The target is a DUF5666 domain-containing protein: MASTRGLVRVGAALATALAVVMGSAFADEIFGVITKVDPAARKITVVEKKTDKESVLEVADDALFVTPKDEAGSKVDLKKLEDRIAKAKERNANSKGITAKVTHDGGKVSKIEAVAKKKAAAPAE

The starting minibinder: SYAAVRRMVDGMSDEEAEDMAAYLDARLSDLEDMIEKAPKGSARNRELKREFREYDSFFKLFLKAMADKAAANQ

The two are predicted to dock like this:
Amino acid sequence: MASTRGLVRVGAALATALAVVMGSAFADEIFGVITKVDPAARKITVVEKKTDKESVLEVADDALFVTPKDEAGSKVDLKKLEDRIAKAKERNANSKGITAKVTHDGGKVSKIEAVAKKKAAAPAE
Amino acid sequence: SYAAVRRMVDGMSDEEAEDMAAYLDARLSDLEDMIEKAPKGSARNRELKREFREYDSFFKLFLKAMADKAAANQ
Repeated sequence: MASTRGLVRVGAALATALAVVMGSAFADEIFGVITKVDPAARKITVVEKKTDKESVLEVADDALFVTPKDEAGSKVDLKKLEDRIAKAKERNANSKGITAKVTHDGGKVSKIEAVAKKKAAAPAE
Repeated sequence: SYAAVRRMVDGMSDEEAEDMAAYLDARLSDLEDMIEKAPKGSARNRELKREFREYDSFFKLFLKAMADKAAANQ
């Protein structure tokens, strides 16, 4: 570890063995679609948009769910996230889940950002 | 109106339309959460429900326009 200062980047980040080797100084980001949630196992399945690569990631207890309306975020509720995926598929038969930017530190998710606010193109009806 | 939405979709690439669909879905989910948190019977709750209905109506037309465009191009 290049820095020994007491500033915590993420409380338990130092315990992540393999991720410490590859990306210990910075969290990794996946922009893609969360297609499945396992609340009991605290895992999500994410398919990255650019690569179509599927990752199964563990969700940290203190991971944050961020939306355009709640930029500070709230603690991820995996059951609610599962319900969002189910509703997305119900609303749109072609949907594979919800689009998000997933930040993880060695395979452990610290933040899920629902689709960033896009310039509103919808006409006022 | 479907016609206005169809013209919008016709002017979009497939990627743009899919990104818009993802945005609209996320917005509907956010509105549902906000409605759940707002006091029942409040003016805020009623306003959020009206906004939800407007976005939901647009999203249904948007998805129909996407499907119709895809069918026309087959």

All structures and binding effects described here are computed rather than measured.

Q: Which better describes the mutant with leucine in place of Asp19 and threonine in place of Ser57: a stronger predicted binder than the starting design, or a weaker one?

A: A stronger one. On the binder's second helix, Asp19 forms salt bridges with target Lys49 and Lys118, whereas Leu19 rests against target Phe31. The binder shifts, bringing its Glu18, Ala22 and Tyr23 to target Lys49, Thr99 and Pro68, respectively. Covering an aromatic ring with leucine plausibly helps, though position 57, with no lasting target contact, changes too. This mutant becomes the parent sequence.

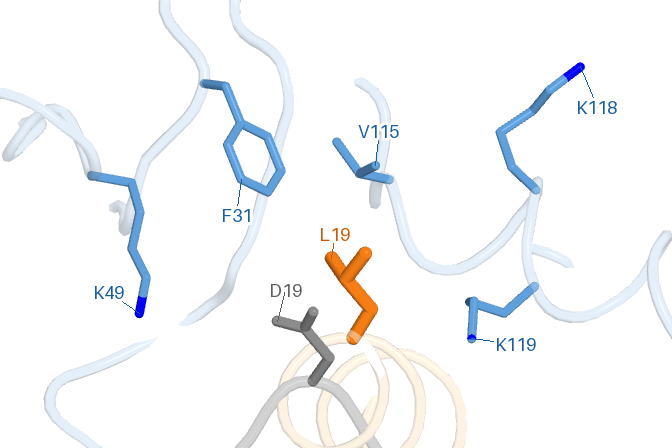
Leucine (orange) in place of binder Asp19 (gray), with target residues including Phe31, Lys49 and Lys118 in blue. Only one of the repeated predictions is pictured each time, with dashes for its possible hydrogen bonds; the discussion ignores those that don't recur across predictions.

Q: Does the mutant with proline in place of Asp14, alanine in place of Leu48 and arginine in place of Thr57 gain or lose predicted affinity?

A: Neither; predicted affinity is about unchanged. Position 14 on the binder's second helix and positions 48 and 57 on its third make no steady contact with the target before or after, which may explain the tolerance. The parent sequence stays.

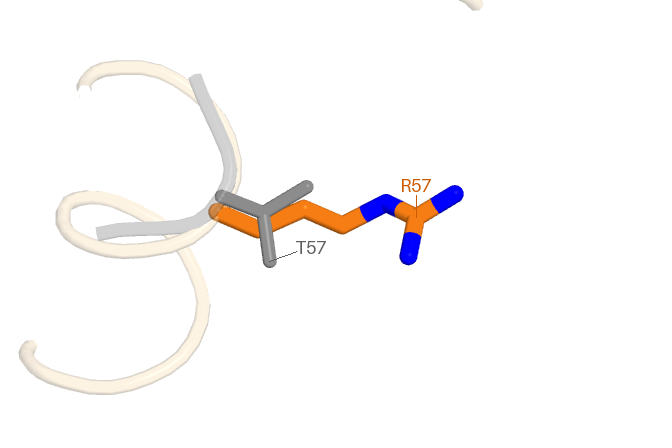
Arginine in place of binder Thr57, with no target residue near enough to draw.

Q: Could arginine in place of Tyr23 and isoleucine in place of Leu63 give the binder a tighter hold?

A: No, the predicted hold is looser. Binder Tyr23 lies against target Pro68, a favorable pairing of rings, while Arg23 meets target Val115 instead. The binder shifts, its Ala26 leaves Pro68, and its Asp30 loses hydrogen bonds to target Thr67 and the Lys69 backbone. Binder Lys37 also nears the like charge of target Lys80. Position 63 still touches target Asn92. Neither mutation is kept.

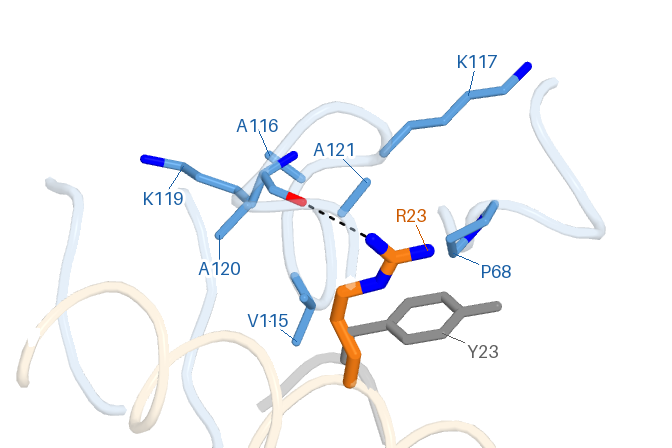
Arginine in place of binder Tyr23, with target Pro68, Val115, Ala116 and Lys117.

Q: With tyrosine in place of Met20, asparagine in place of Ala26 and histidine in place of Phe59, is the mutant a stronger or weaker binder than the parent sequence?

A: A stronger one, by prediction. Binder Asn26 keeps alanine's contact with target Pro68, adds Ala114 and hydrogen-bonds to the Val115 backbone, which a methyl side chain cannot do. As the binder shifts, its Tyr20 and Tyr23 reach target Lys117 and its Leu19 reaches target Ala120. His59 lies against target Arg91, as phenylalanine does. The mutations share the credit, and all enter the parent sequence.

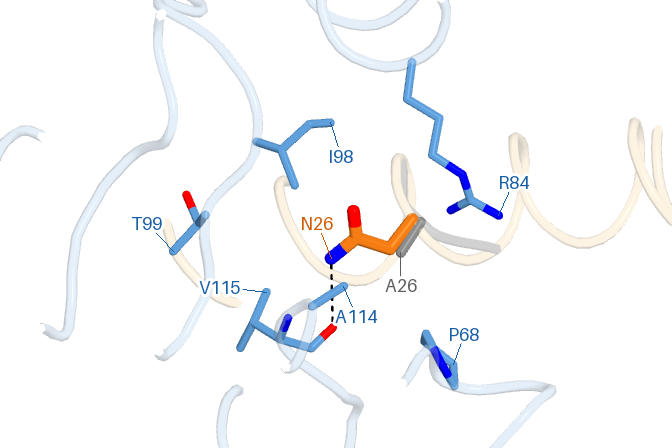
Asparagine in place of binder Ala26, with target Pro68, Ala114 and Val115.

Q: Tell me whether proline in place of Asp14, methionine in place of Arg27 and alanine in place of Leu48 bring a gain or a loss of affinity.

A: A predicted gain. Binder Arg27 holds a positive charge close to target Lys69. Methionine keeps that contact without the charge and also reaches target Pro68. Relief of repulsion is a likely explanation, since the other mutations make no steady contact and appear in an earlier neutral mutant, but Met27 is never tested alone. All three are carried forward.

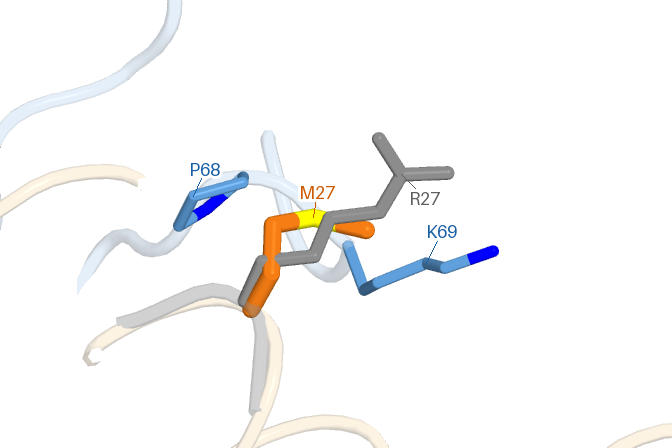
Methionine in place of binder Arg27, with target Pro68 and Lys69.

Q: Could phenylalanine in place of Leu28, glutamine in place of Glu32 and isoleucine in place of Leu63 tighten the hold?

A: No, the computed hold is much looser. Binder Glu32 forms salt bridges with Lys87 and Arg91 on the target's helix, while neutral glutamine merely leans on Lys87. Phe28 still meets Arg91, but binder Ile63 and Asp25 lose touch with target Asn92 and Ala88, respectively. A new bridge from binder Glu36 to Lys87 apparently cannot compensate. The parent sequence stands.

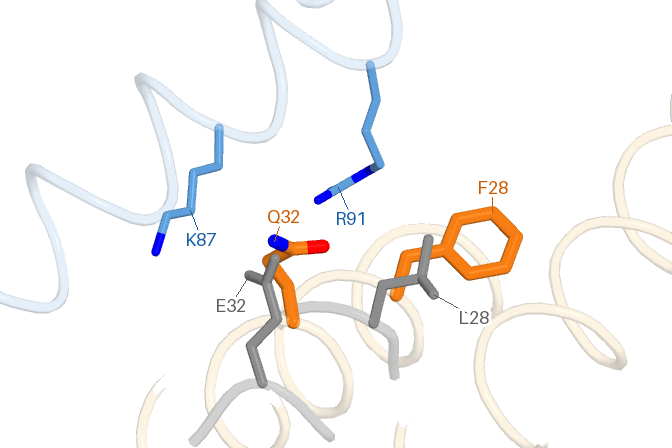
Glutamine in place of binder Glu32 and phenylalanine in place of Leu28, with target Lys87 and Arg91.

Q: Which better describes the mutant with arginine in place of Glu16 and asparagine in place of Asp33: stronger than the parent sequence, or weaker?

A: Neither; it is predicted to bind about equally. Binder Arg16 gains a contact with target Ala121, while position 33 trades a salt bridge with target Arg84 for a hydrogen bond to Lys80. These effects may be small or may cancel. Neither mutation is kept.

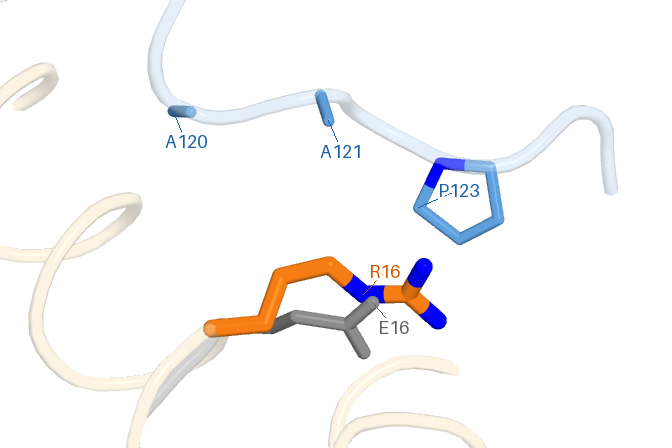
Arginine in place of binder Glu16, with target Ala120, Ala121 and Pro123.

Q: Does the binder gain or lose affinity with tryptophan in place of Leu19, phenylalanine in place of Met27 and aspartate in place of Glu32?

A: It loses a great deal of predicted affinity. Trp19 leaves target Phe31 and Ala120 for Lys119, and Phe27 loses target Pro68. Binder Tyr23 parts from target Ala116 and Lys117, and binder Asn26 loses its bond to the target's Val115 backbone. Asp32 retains the salt bridges, so the bulky rings may be the poorer fit. The mutant is dropped.

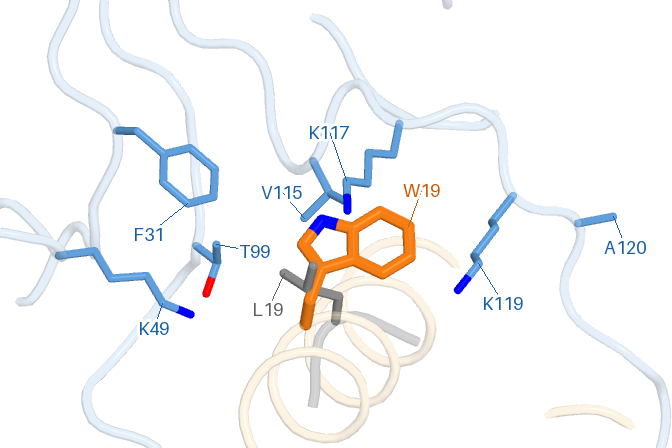
Tryptophan in place of binder Leu19, with target Phe31, Lys119 and Ala120.

Q: Could alanine in place of Glu32 and valine in place of Glu51 give a tighter hold?

A: No, a far looser hold is predicted. Binder position 32 gives up its salt bridges with target Lys87 and Arg91, and position 51, on the third helix, gives up its bridge with target Lys69. Neither nonpolar replacement makes a lasting contact, suggesting that this basic surface needs acidic partners. Both glutamates stay.

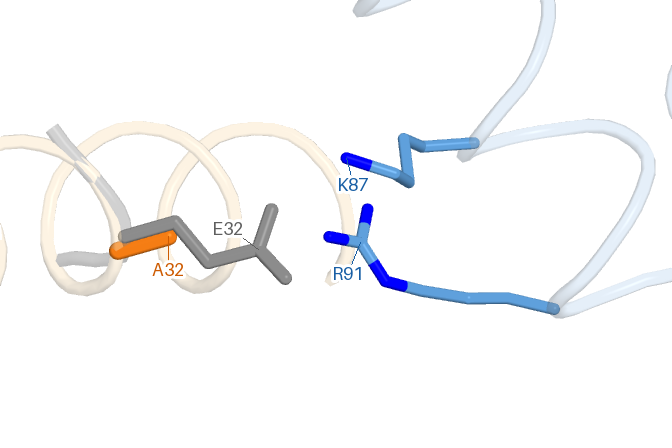
Alanine in place of binder Glu32, with target Lys87 and Arg91.

Q: Is the mutant with asparagine in place of Ala22 and glutamate in place of Leu28 a stronger or weaker binder than the parent sequence?

A: A weaker one, as modelled. Ala22 only grazes target Thr99, whereas Asn22 hydrogen-bonds to its backbone, and Glu28 adds a salt bridge with target Arg91. Binder Tyr23 does lose target Lys117, but the contacts do not readily explain the decline. The parent sequence is retained.

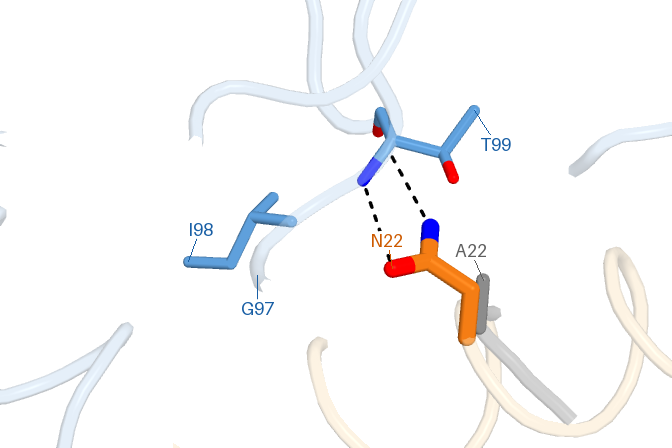
Asparagine in place of binder Ala22, with target Gly97, Ile98 and Thr99.

Q: Tell me whether the mutant with arginine in place of Tyr23, glutamate in place of Asp30 and phenylalanine in place of His59 gains or loses affinity.

A: It loses predicted affinity. Arg23 again forgoes target Pro68, now lying by target Lys117 and Lys118, where its charge may be unwelcome. The longer Glu30 still bonds to the target loop at Thr67 and Lys69, but both it and binder Asp33 lose their bridges to target Arg84. Binder Leu19 also leaves target Phe31, while Phe59 stays on target Arg91. Nothing is carried forward.

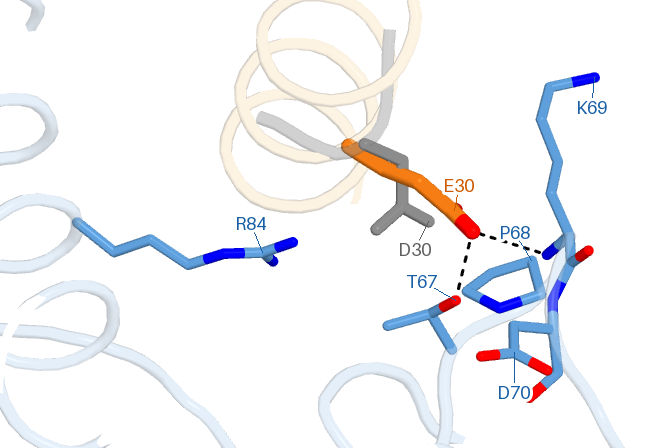
Glutamate in place of binder Asp30, with target Thr67, Lys69, Asp70 and Arg84.

Q: Could isoleucine in place of Asp25, methionine in place of Asn26 and tyrosine in place of Glu36 tighten the binder's hold?

A: No, the modelled hold is much looser. The old side chains form salt bridges with target Arg91 and Lys80 and a hydrogen bond to the Val115 backbone. In the shifted complex, Ile25 meets target Ala88 and Ile98, Met26 meets target Phe65 and Arg84, and Tyr36 finds no steady partner. Nonpolar contact seems a poor substitute for those polar links, and the mutant is dropped.

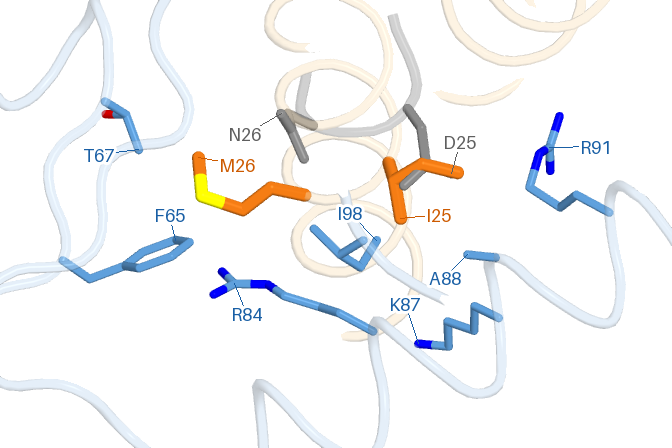
Methionine in place of binder Asn26 and isoleucine in place of Asp25, with target Phe65, Arg84, Ala88, Arg91 and Ile98.

Q: Which better describes the mutant with aspartate in place of both Leu19 and Glu32: a stronger binder or a weaker one?

A: A weaker one, by prediction. Binder Asp19 regains its bridge with target Lys49 but sacrifices leucine's contacts with target Phe31 and Ala120. The shorter acid at 32 reaches target Arg91 but this time misses Lys87. Either change could contribute, and neither is kept.

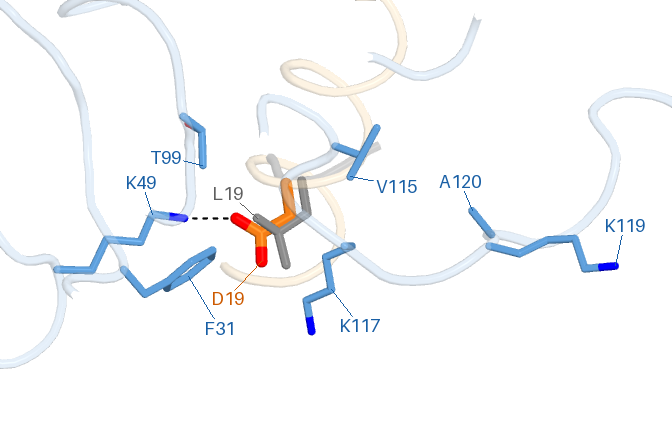
Aspartate in place of binder Leu19, with target Phe31, Lys49 and Ala120.

Q: Is affinity gained or lost with threonine in place of Tyr20 and leucine in place of Glu32?

A: Much predicted affinity is lost. The smaller Thr20 no longer reaches target Lys117. Leu32 touches target Lys87 but has no charge to pair with it or with Arg91. This fits a need for the acid, though the missing tyrosine may matter too. The parent sequence stays.

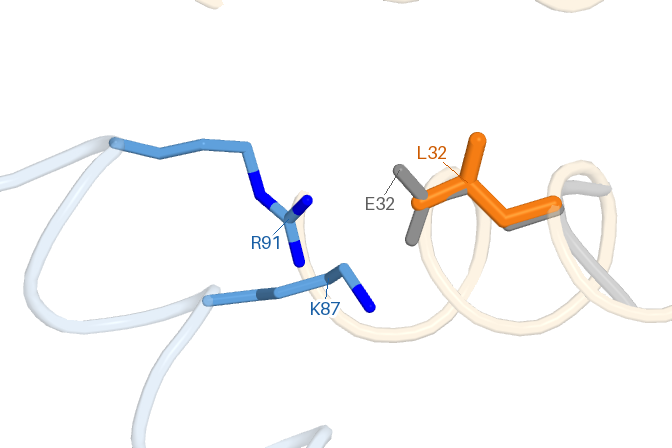
Leucine in place of binder Glu32, with target Lys87 and Arg91 and the old binder laid onto the new pose.

Q: Could alanine in place of Glu18, glutamate in place of Asp25 and arginine in place of Ser29 give a tighter hold?

A: No, a far looser one is expected. The mutant cannot be placed reliably on the target, so its contacts are unknown. In the parent sequence, Glu18 only brushes target Lys49, Asp25 pairs with target Arg91, and Ser29 sits against target Arg84 while hydrogen-bonding to Arg91. Another arginine there might bring crowding and repulsion. The mutations are discarded.

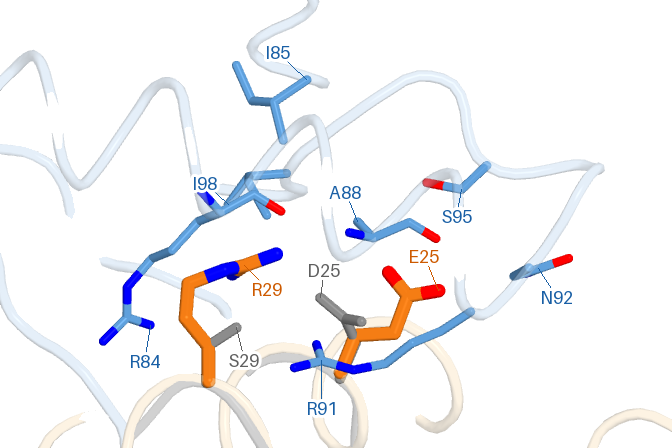
Glutamate in place of binder Asp25 and arginine in place of Ser29, laid onto the parent's pose, with target Arg84, Ala88 and Arg91.

Q: Do glutamine in place of Asn26, alanine in place of Ser29 and tyrosine in place of Asp33 make a stronger binder or a weaker one?

A: A much weaker one, as computed. No trustworthy arrangement emerges, so explanations are tentative. Alanine lacks the hydroxyl that bonds to target Arg91, tyrosine lacks the charge that pairs with target Arg84, and glutamine may overshoot the target's Val115 backbone. The parent sequence stands.

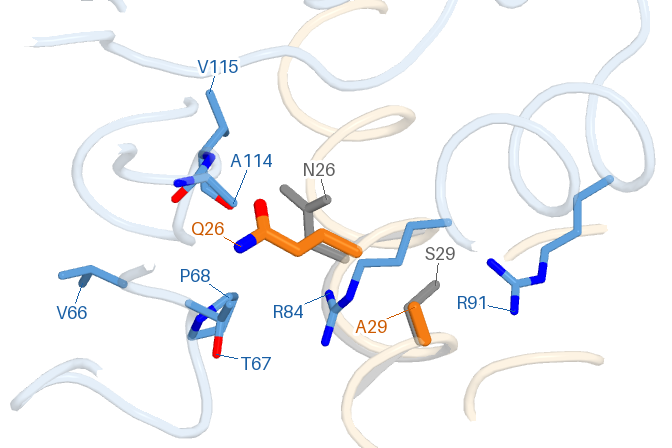
Glutamine in place of binder Asn26 and alanine in place of Ser29, laid onto the parent's pose, with target Pro68, Arg84, Arg91 and Val115.

Q: Tell me whether the mutant with glutamate in place of Leu31 and arginine in place of Glu32 gains or loses affinity.

A: Predicted affinity falls sharply. Its position on the target is uncertain, but in the parent's arrangement Arg32 would face the like charges of target Lys87 and Arg91. Binder Leu31 hardly reaches target Lys69, and a charge there might disturb the binder's own packing. Neither mutation is kept.

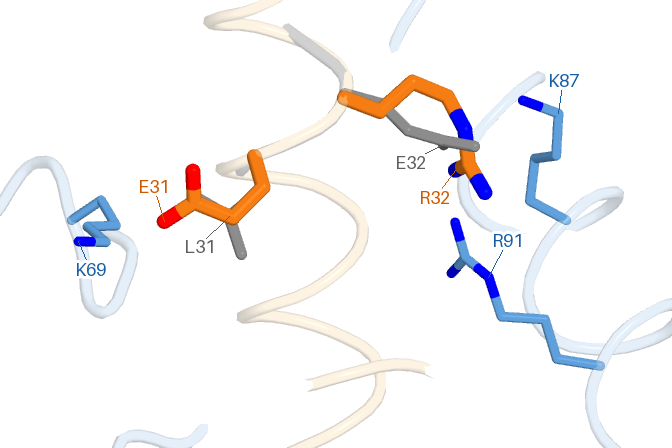
Arginine in place of binder Glu32 and glutamate in place of Leu31, laid onto the parent's pose, with target Lys69, Lys87 and Arg91.

Q: Could tyrosine in place of both Asp25 and Glu32, with glutamine in place of Asp30, tighten the hold?

A: No, the predicted hold is far looser. The binder loses acids that pair with target Arg84, Lys87 and Arg91, and it docks differently, perhaps for that reason. Gln30 now hydrogen-bonds to target Asp28, and neither tyrosine has a steady partner. The mutant is dropped.

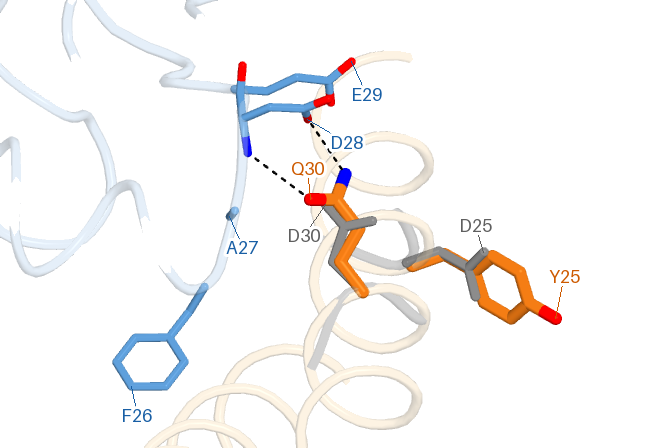
Glutamine in place of binder Asp30 and tyrosine in place of Asp25, with target Phe26, Ala27, Asp28 and Glu29 and the old binder laid onto the new pose.

Q: Which better describes the mutant with histidine in place of Leu28 and glutamate in place of Asp33: stronger than the parent sequence, or weaker?

A: Much weaker, by prediction. His28 still lies against target Arg91, and Glu33 still pairs with target Arg84. Binder Asp25 loses its backbone hydrogen bond to Arg91, but the contacts hardly account for so large a drop. The parent sequence is unchanged.

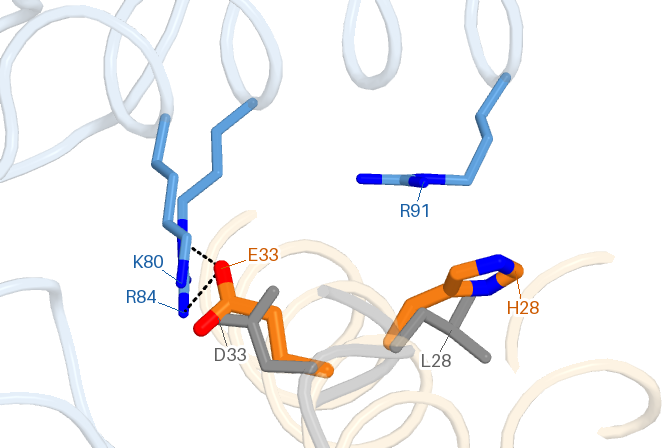
Glutamate in place of binder Asp33 and histidine in place of Leu28, with target Lys80, Arg84 and Arg91.

The best design overall is the fifth mutant, predicted to bind far better than the start and carrying Pro14, Leu19, Tyr20, Asn26, Met27, Ala48, Thr57 and His59: SYAAVRRMVDGMSPEEAELYAAYLDNMLSDLEDMIEKAPKGSARNREAKREFREYDTFHKLFLKAMADKAAANQ

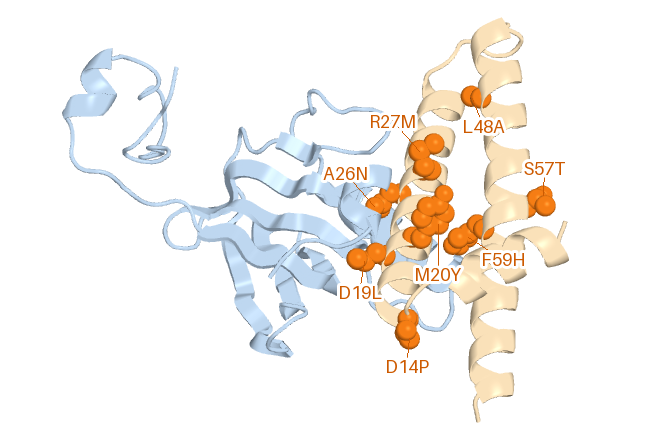
The final complex, with the target pale blue, the binder pale orange and side chains that differ from the start as orange spheres.

The predictions favor a binder whose second helix offers two kinds of surface, although mutations come in groups and each position's role is inferred. One surface is uncharged: leucine at 19 against target Phe31, tyrosines at 20 and 23 along target Lys117, and methionine at 27 joining Tyr23 on target Pro68. Among them, a short amide at 26 bonds to the target's Val115 backbone.

The other surface is acidic. Binder Asp25, Asp30, Glu32, Asp33 and Glu36 face Lys80, Arg84, Lys87 and Arg91 on the target's helix, supported by leucine at 28 and a small hydroxyl at 29. Asp30 also bonds to the target loop at Thr67 and Lys69. From the binder's third helix, Glu51, His59 and Leu63 meet target Lys69, Arg91 and Asn92, respectively.

The predictions especially favor keeping Glu32, since every mutant that replaces it fares worse. They also argue against arginine at binder positions 23, 27 and 29, against bulky rings at 19 and 27, and against trading the interface's salt bridges for nonpolar contact.